# Side-chain swaps in a minibinder against a PadR family regulator

The target was a PadR family transcriptional regulator from Spirochaetia.

Target sequence: MSAIDLVLLGLLVREEQSAYDLARQIETHDLGEVVRLSIPAVYKNVKSLHERGYLAAREERRGEMPERTVYALTENGRDYFYSLMEKYAAEKVRYRFDFNSVIMNLDKVPKKRREKLLALVKERLEKSGDEAVAGLAAWQQKLPMTGAILRQVELVNRALLAWINAVTKEL

Starting binder sequence: SEKEKIKELLKKALEIAGASEEISNEVIDKFSDYWDKGPETDVYGQLEAISDIMFGLDWSEEMEELLNEAFLLMMKGLEALQ

All structures and binding outcomes here were computed predictions, and none was measured in an experiment.

## Mutant 1: F55->Y, E64->R

With F55->Y and E64->R, the mutant came out far behind the starting template in the prediction. Binder F55, in helix 3, had rested against target K44, while binder E64, in helix 4, had hydrogen-bonded to target S38. The mutant could not be placed reliably, so neither the added hydroxyl nor the reversed charge could be singled out.

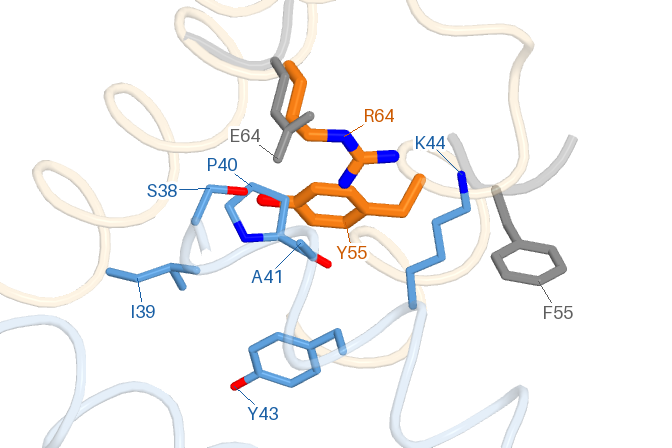
F55->Y and E64->R laid onto the template's pose near target S38 and K44, with old side chains gray, new ones orange and target residues blue. Each close-up shows one of several predicted models, with close polar atoms joined by dashes; some don't hold up in repeat predictions, and the text doesn't count them.

## Mutant 2: E79->N

E79->N left the prediction about level and was not kept. Binder E79, in helix 4, had sat near the similarly negative target E27, whereas asparagine made no lasting contact. Removing that possible repulsion apparently offered little by itself.

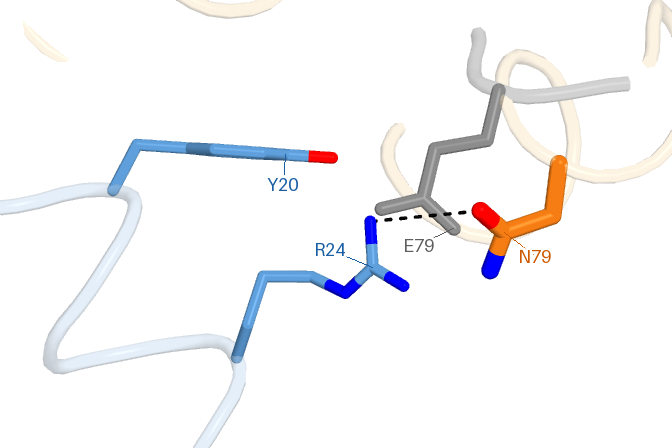
E79->N beside target Y20 and R24.

## Mutant 3: Y44->A, L47->Y, F71->I

Together, Y44->A, L47->Y and F71->I fell far behind the template. In helix 3, binder Y44 had touched target Y20 and R68, and binder L47 had met target Y20 and Y43. Binder F71, in helix 4, had covered target I39, P40 and Y43. No dependable complex emerged, perhaps because so much of this hydrophobic patch was reshaped at once.

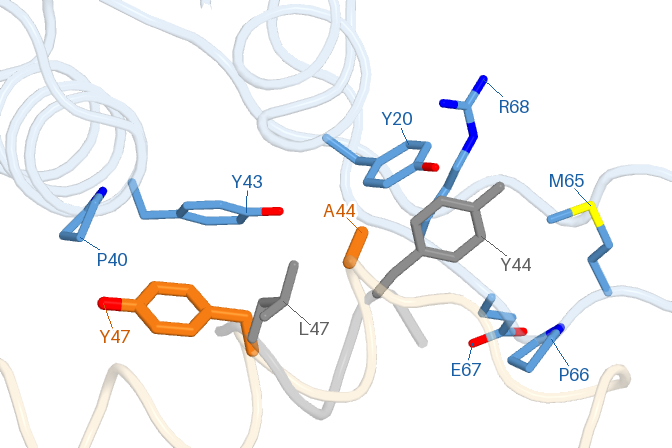
Y44->A and L47->Y near target Y20, Y43 and R68.

## Mutant 4: L47->S, E64->D, L72->M

The prediction put L47->S, E64->D and L72->M far behind. Binder L72, in helix 4, had leaned on target E27 and I39. Serine removed the leucine's nonpolar bulk beside target Y20 and Y43, and aspartate shortened the side chain that had reached target S38. Any of the swaps might have mattered, but the placement was too uncertain to tell.

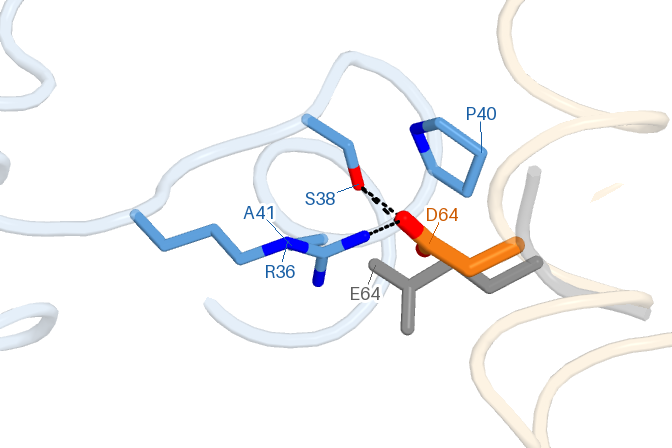
E64->D near target R36 and S38.

## Mutant 5: S51->Q, M75->Y

The mutant carrying S51->Q and M75->Y trailed by a wide margin. Binder S51, in helix 3, had touched target Y43, and binder M75, in helix 4, had nestled among target Y20, A23, R24 and I39. Both replacements were larger, making crowding plausible, though no trustworthy arrangement was available to confirm it.

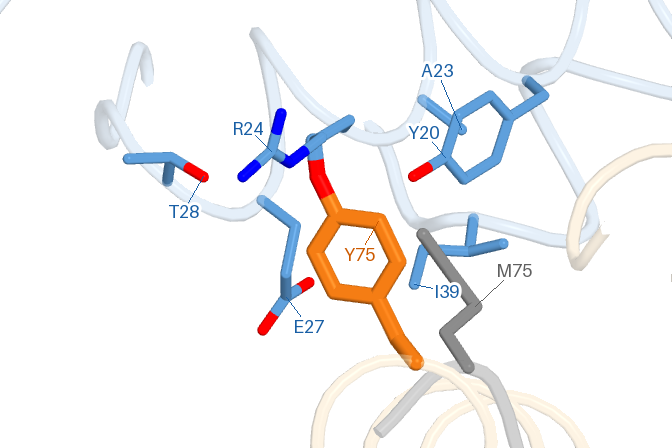
M75->Y among target Y20, A23, R24 and I39.

## Mutant 6: E64->L, L67->F

E64->L with L67->F came out behind in the prediction. Binder L64 could not replace the hydrogen bond to target S38, while binder F67, in helix 4, stayed on target P40 as leucine had. The binder's loop residue W59 lost target P40 and K44, and binder F55 gained target P40. Near target M65 and P66, binder P39 and V43 took over from binder D42. The missing hydrogen bond or the disturbed tryptophan may have caused the setback.

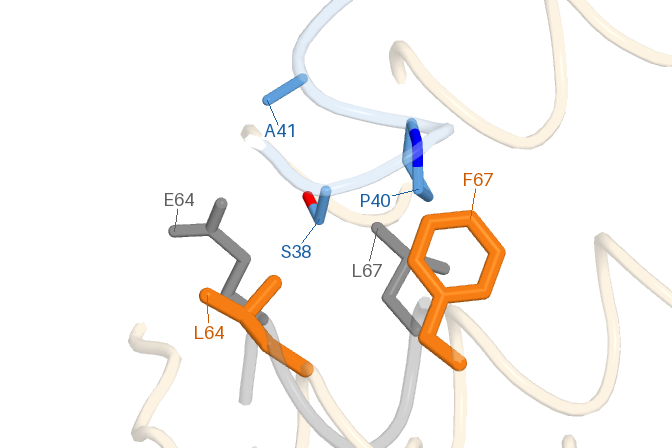
E64->L and L67->F beside target S38, P40 and A41.

## Mutant 7: K76->R, E79->K

K76->R and E79->K, both in helix 4, made no real difference, and the template stood. Binder K76 had only grazed target E27, and arginine found no regular partner. Binder K79 lay near the positive target R24, seemingly trading one like-charge pairing for another. Elsewhere, binder E48 gained contact with target Y43.

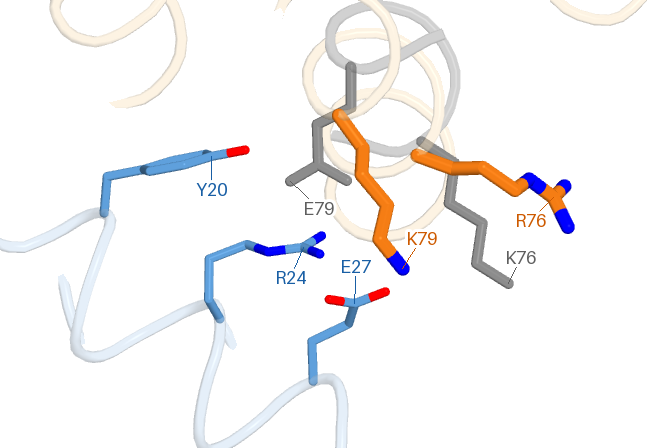
E79->K and K76->R near target Y20, R24 and E27.

## Mutant 8: Y44->F, N68->Q, E79->K

Y44->F, N68->Q and E79->K finished roughly even with the template and were dropped. Binder F44 kept target Y20 and exchanged target R68 for M65. In helix 4, binder Q68 preserved asparagine's hydrogen bond to the backbone of target I39, suggesting that either amide could serve. Binder K79 again sat near target R24.

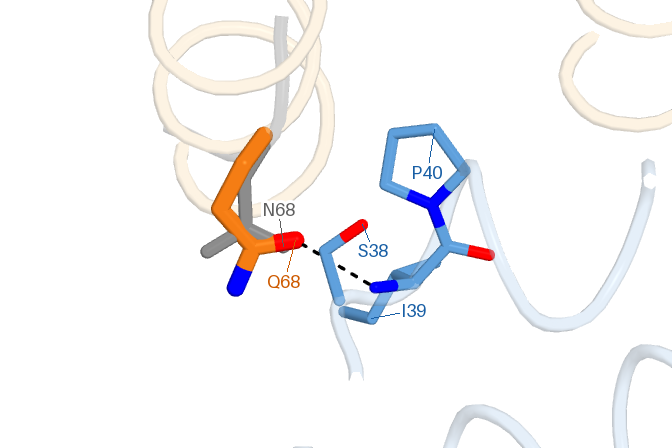
N68->Q beside target S38, I39 and P40.

## Mutant 9: Y44->S, S51->V

Y44->S and S51->V came out ahead in the prediction, and this mutant became the template. Binder S44 still touched target Y20 and now hydrogen-bonded to target Y43. Binder V51 reached target K44 as well as Y43. Binder V43, E48 and F55 gained target Y20, Y43 and E51, respectively, although binder M75 lost target A23. A smaller residue at 44 and a more hydrophobic one at 51 may have seated helix 3 more snugly, but neither swap was tested alone.

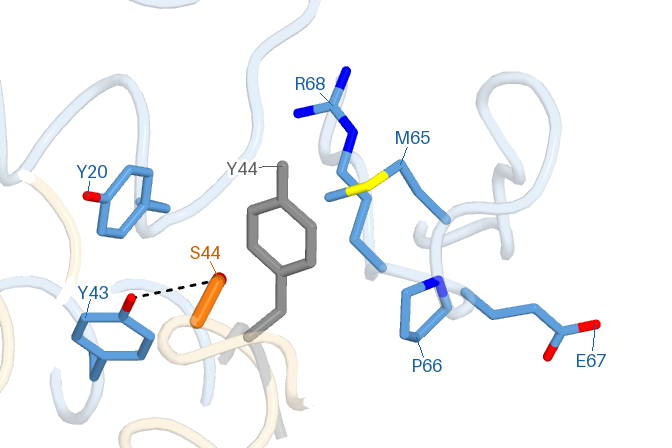
Y44->S near target Y20, Y43 and R68.

## Mutant 10: W59->F, F71->Q

W59->F and F71->Q landed far behind the new template. Binder F59 only brushed target P40 and K44, where tryptophan had made firm contact. Binder Q71 still met target I39 and P40, but set a polar amide against nonpolar side chains. Binder E61 also lost its salt bridge to target R36, and binder F55 left target E51. Poorer hydrophobic cover around target P40 was a likely cause.

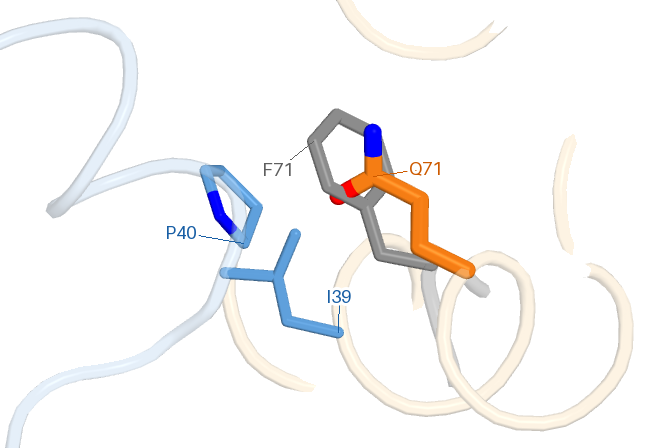
F71->Q against target I39 and P40.

## Mutant 11: L72->K

The prediction scarcely moved with L72->K, which was not adopted. Binder K72 stayed against target E27 but gave up target I39, and the opposite charges formed no salt bridge. Binder E48 lost a hydrogen bond to target T69, and binder F55 lost target E51, at no evident cost.

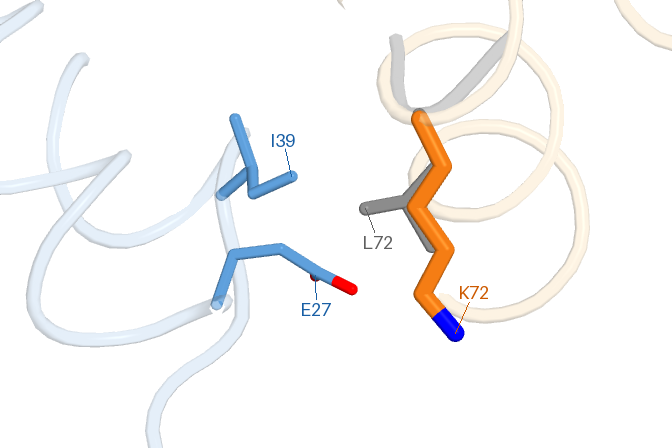
L72->K near target E27 and I39.

## Mutant 12: L67->R, N68->S, L72->F

Combining L67->R, N68->S and L72->F sent the mutant far behind. Binder L67 had lain on target P40, binder N68 had bonded to the backbone of target I39, and binder L72 had touched target E27 and I39. Arginine may have suited the proline poorly, or serine may have been too short to reach the backbone. Without a credible docked structure, both remained guesses.

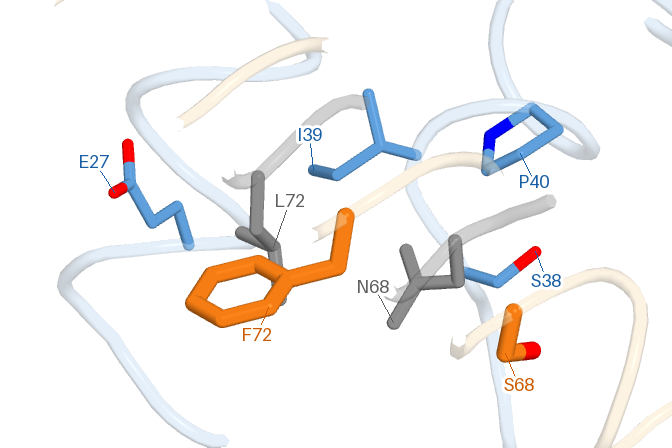
N68->S and L72->F laid onto the template's pose near target E27, S38, I39 and P40.

## Mutant 13: G45->A

G45->A moved ahead in the prediction and was carried into the template. Neither glycine nor alanine at this helix 3 position touched the target consistently. Elsewhere, binder E64 gained a salt bridge to target R36, while binder E48 and F55 lost target T69 and E51, respectively. Alanine favors helices more than glycine does, so a steadier helix 3 was a reasonable inference.

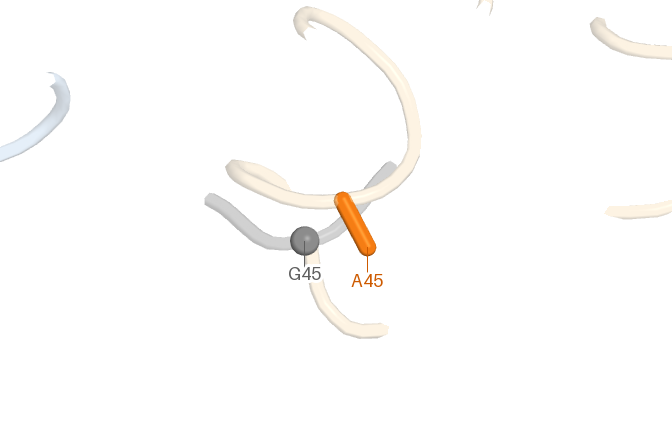
G45->A, with no target residue close enough to be drawn.

## Mutant 14: S44->N, F71->Y

S44->N and F71->Y roughly tied with the template and were set aside. Binder N44 retained target Y20 and the hydrogen bond to target Y43, and binder Y71 still covered target I39 and P40. Binder V51 gained target P40 as binder V43 lost target Y20. Both swaps seemed to preserve the relevant chemistry.

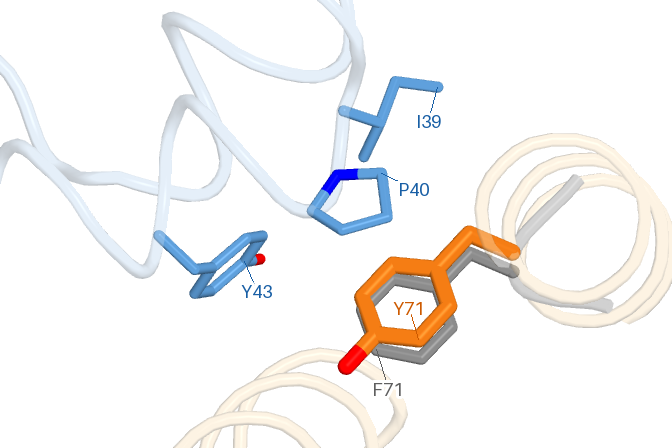
F71->Y beside target I39, P40 and Y43.

## Mutant 15: L72->K

On the template containing A45, L72->K came out neither ahead nor behind and was not retained. As before, the lysine kept target E27 and lost target I39, suggesting that leucine was dispensable here.

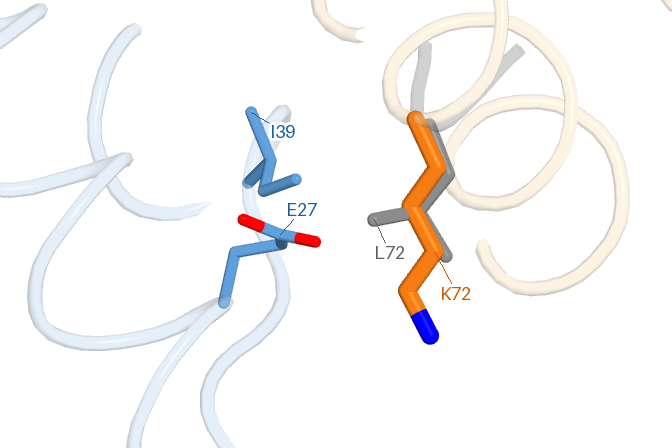
L72->K with target E27 and I39.

## Mutant 16: Q46->M, F55->K, L72->K

Q46->M, F55->K and L72->K came out ahead, and all three entered the template. Binder position 46, in helix 3, had no persistent target contact before or after. Binder F55 had lain against target K44, K47 and S48, whereas lysine only skimmed target K44, K47 and E51. Binder K72 now formed a salt bridge with target D30, and binder V51 gained target P40. Since L72->K alone had been neutral, the gain presumably needed at least one of the other swaps.

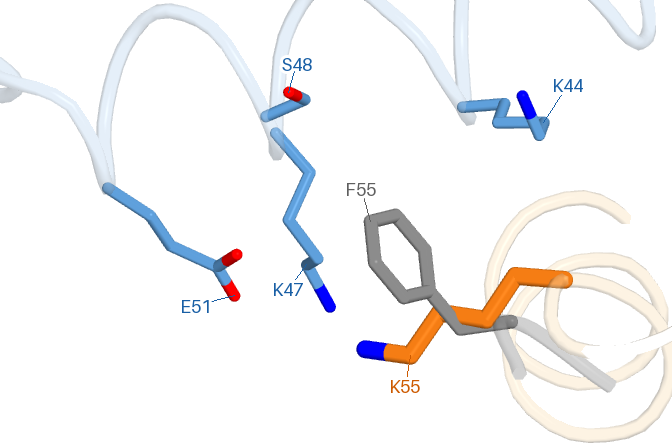
F55->K near target K44, K47, S48 and E51.

## Mutant 17: L47->M, E79->K

With L47->M and E79->K the prediction stayed about level, leaving the template unchanged. Binder M47 reached target Y20 and I39 in addition to Y43, while binder M75 lost target I39. In this template, binder E79 had hydrogen-bonded to target Y20 and formed a salt bridge with target R24; lysine paired with target E27 instead. The gains and losses may have cancelled.

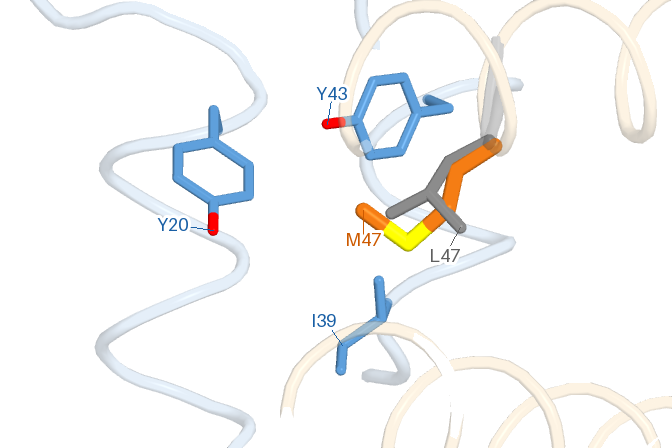
L47->M among target Y20, I39 and Y43.

## The final design and what the target wants

Mutant 16 was the best design, far ahead of the start in the prediction and with a confidently modelled interface. It carried Y44->S, G45->A, Q46->M, S51->V, F55->K and L72->K.

Final sequence: SEKEKIKELLKKALEIAGASEEISNEVIDKFSDYWDKGPETDVSAMLEAIVDIMKGLDWSEEMEELLNEAFKLMMKGLEALQ

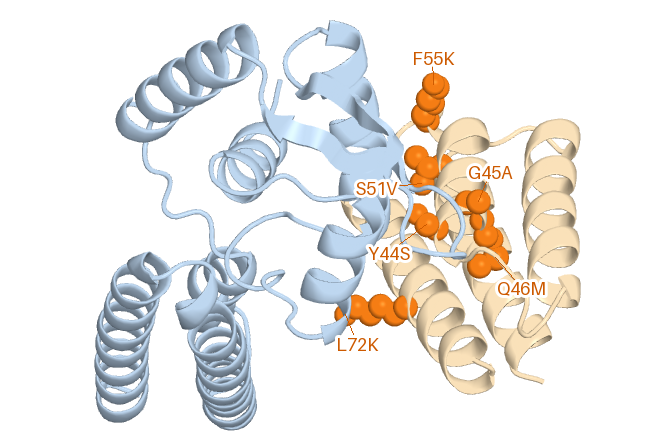
The whole final complex, with the target pale blue, the binder pale orange and side chains that differ from the start as orange spheres.

The predictions favored hydrophobic cover over target Y20, I39, P40 and Y43, supplied by binder L47, V51, W59, L67, F71 and M75. Methionine at 47 and tyrosine at 71 were tolerated. On binder helix 3, a compact polar residue at 44, bonded to target Y43, was favored together with valine at 51. Alanine in place of glycine at 45 was the only swap shown to help on its own.

Around this patch, the favored designs kept an amide at binder 68 for the backbone of target I39, and glutamate at binder 64 for target S38 and R36. Binder E48 and D52 paired with target K47, though neither was varied. Binder K72 paired with target D30, but came out ahead only alongside binder M46 and K55. Binder position 79 accepted negative, neutral or positive side chains.

The predictions disfavored combinations that put polar or charged residues at binder 47, 67 or 71, shrank W59 or N68, enlarged M75, or replaced E64. Each of these came with other swaps, so their individual costs remained uncertain.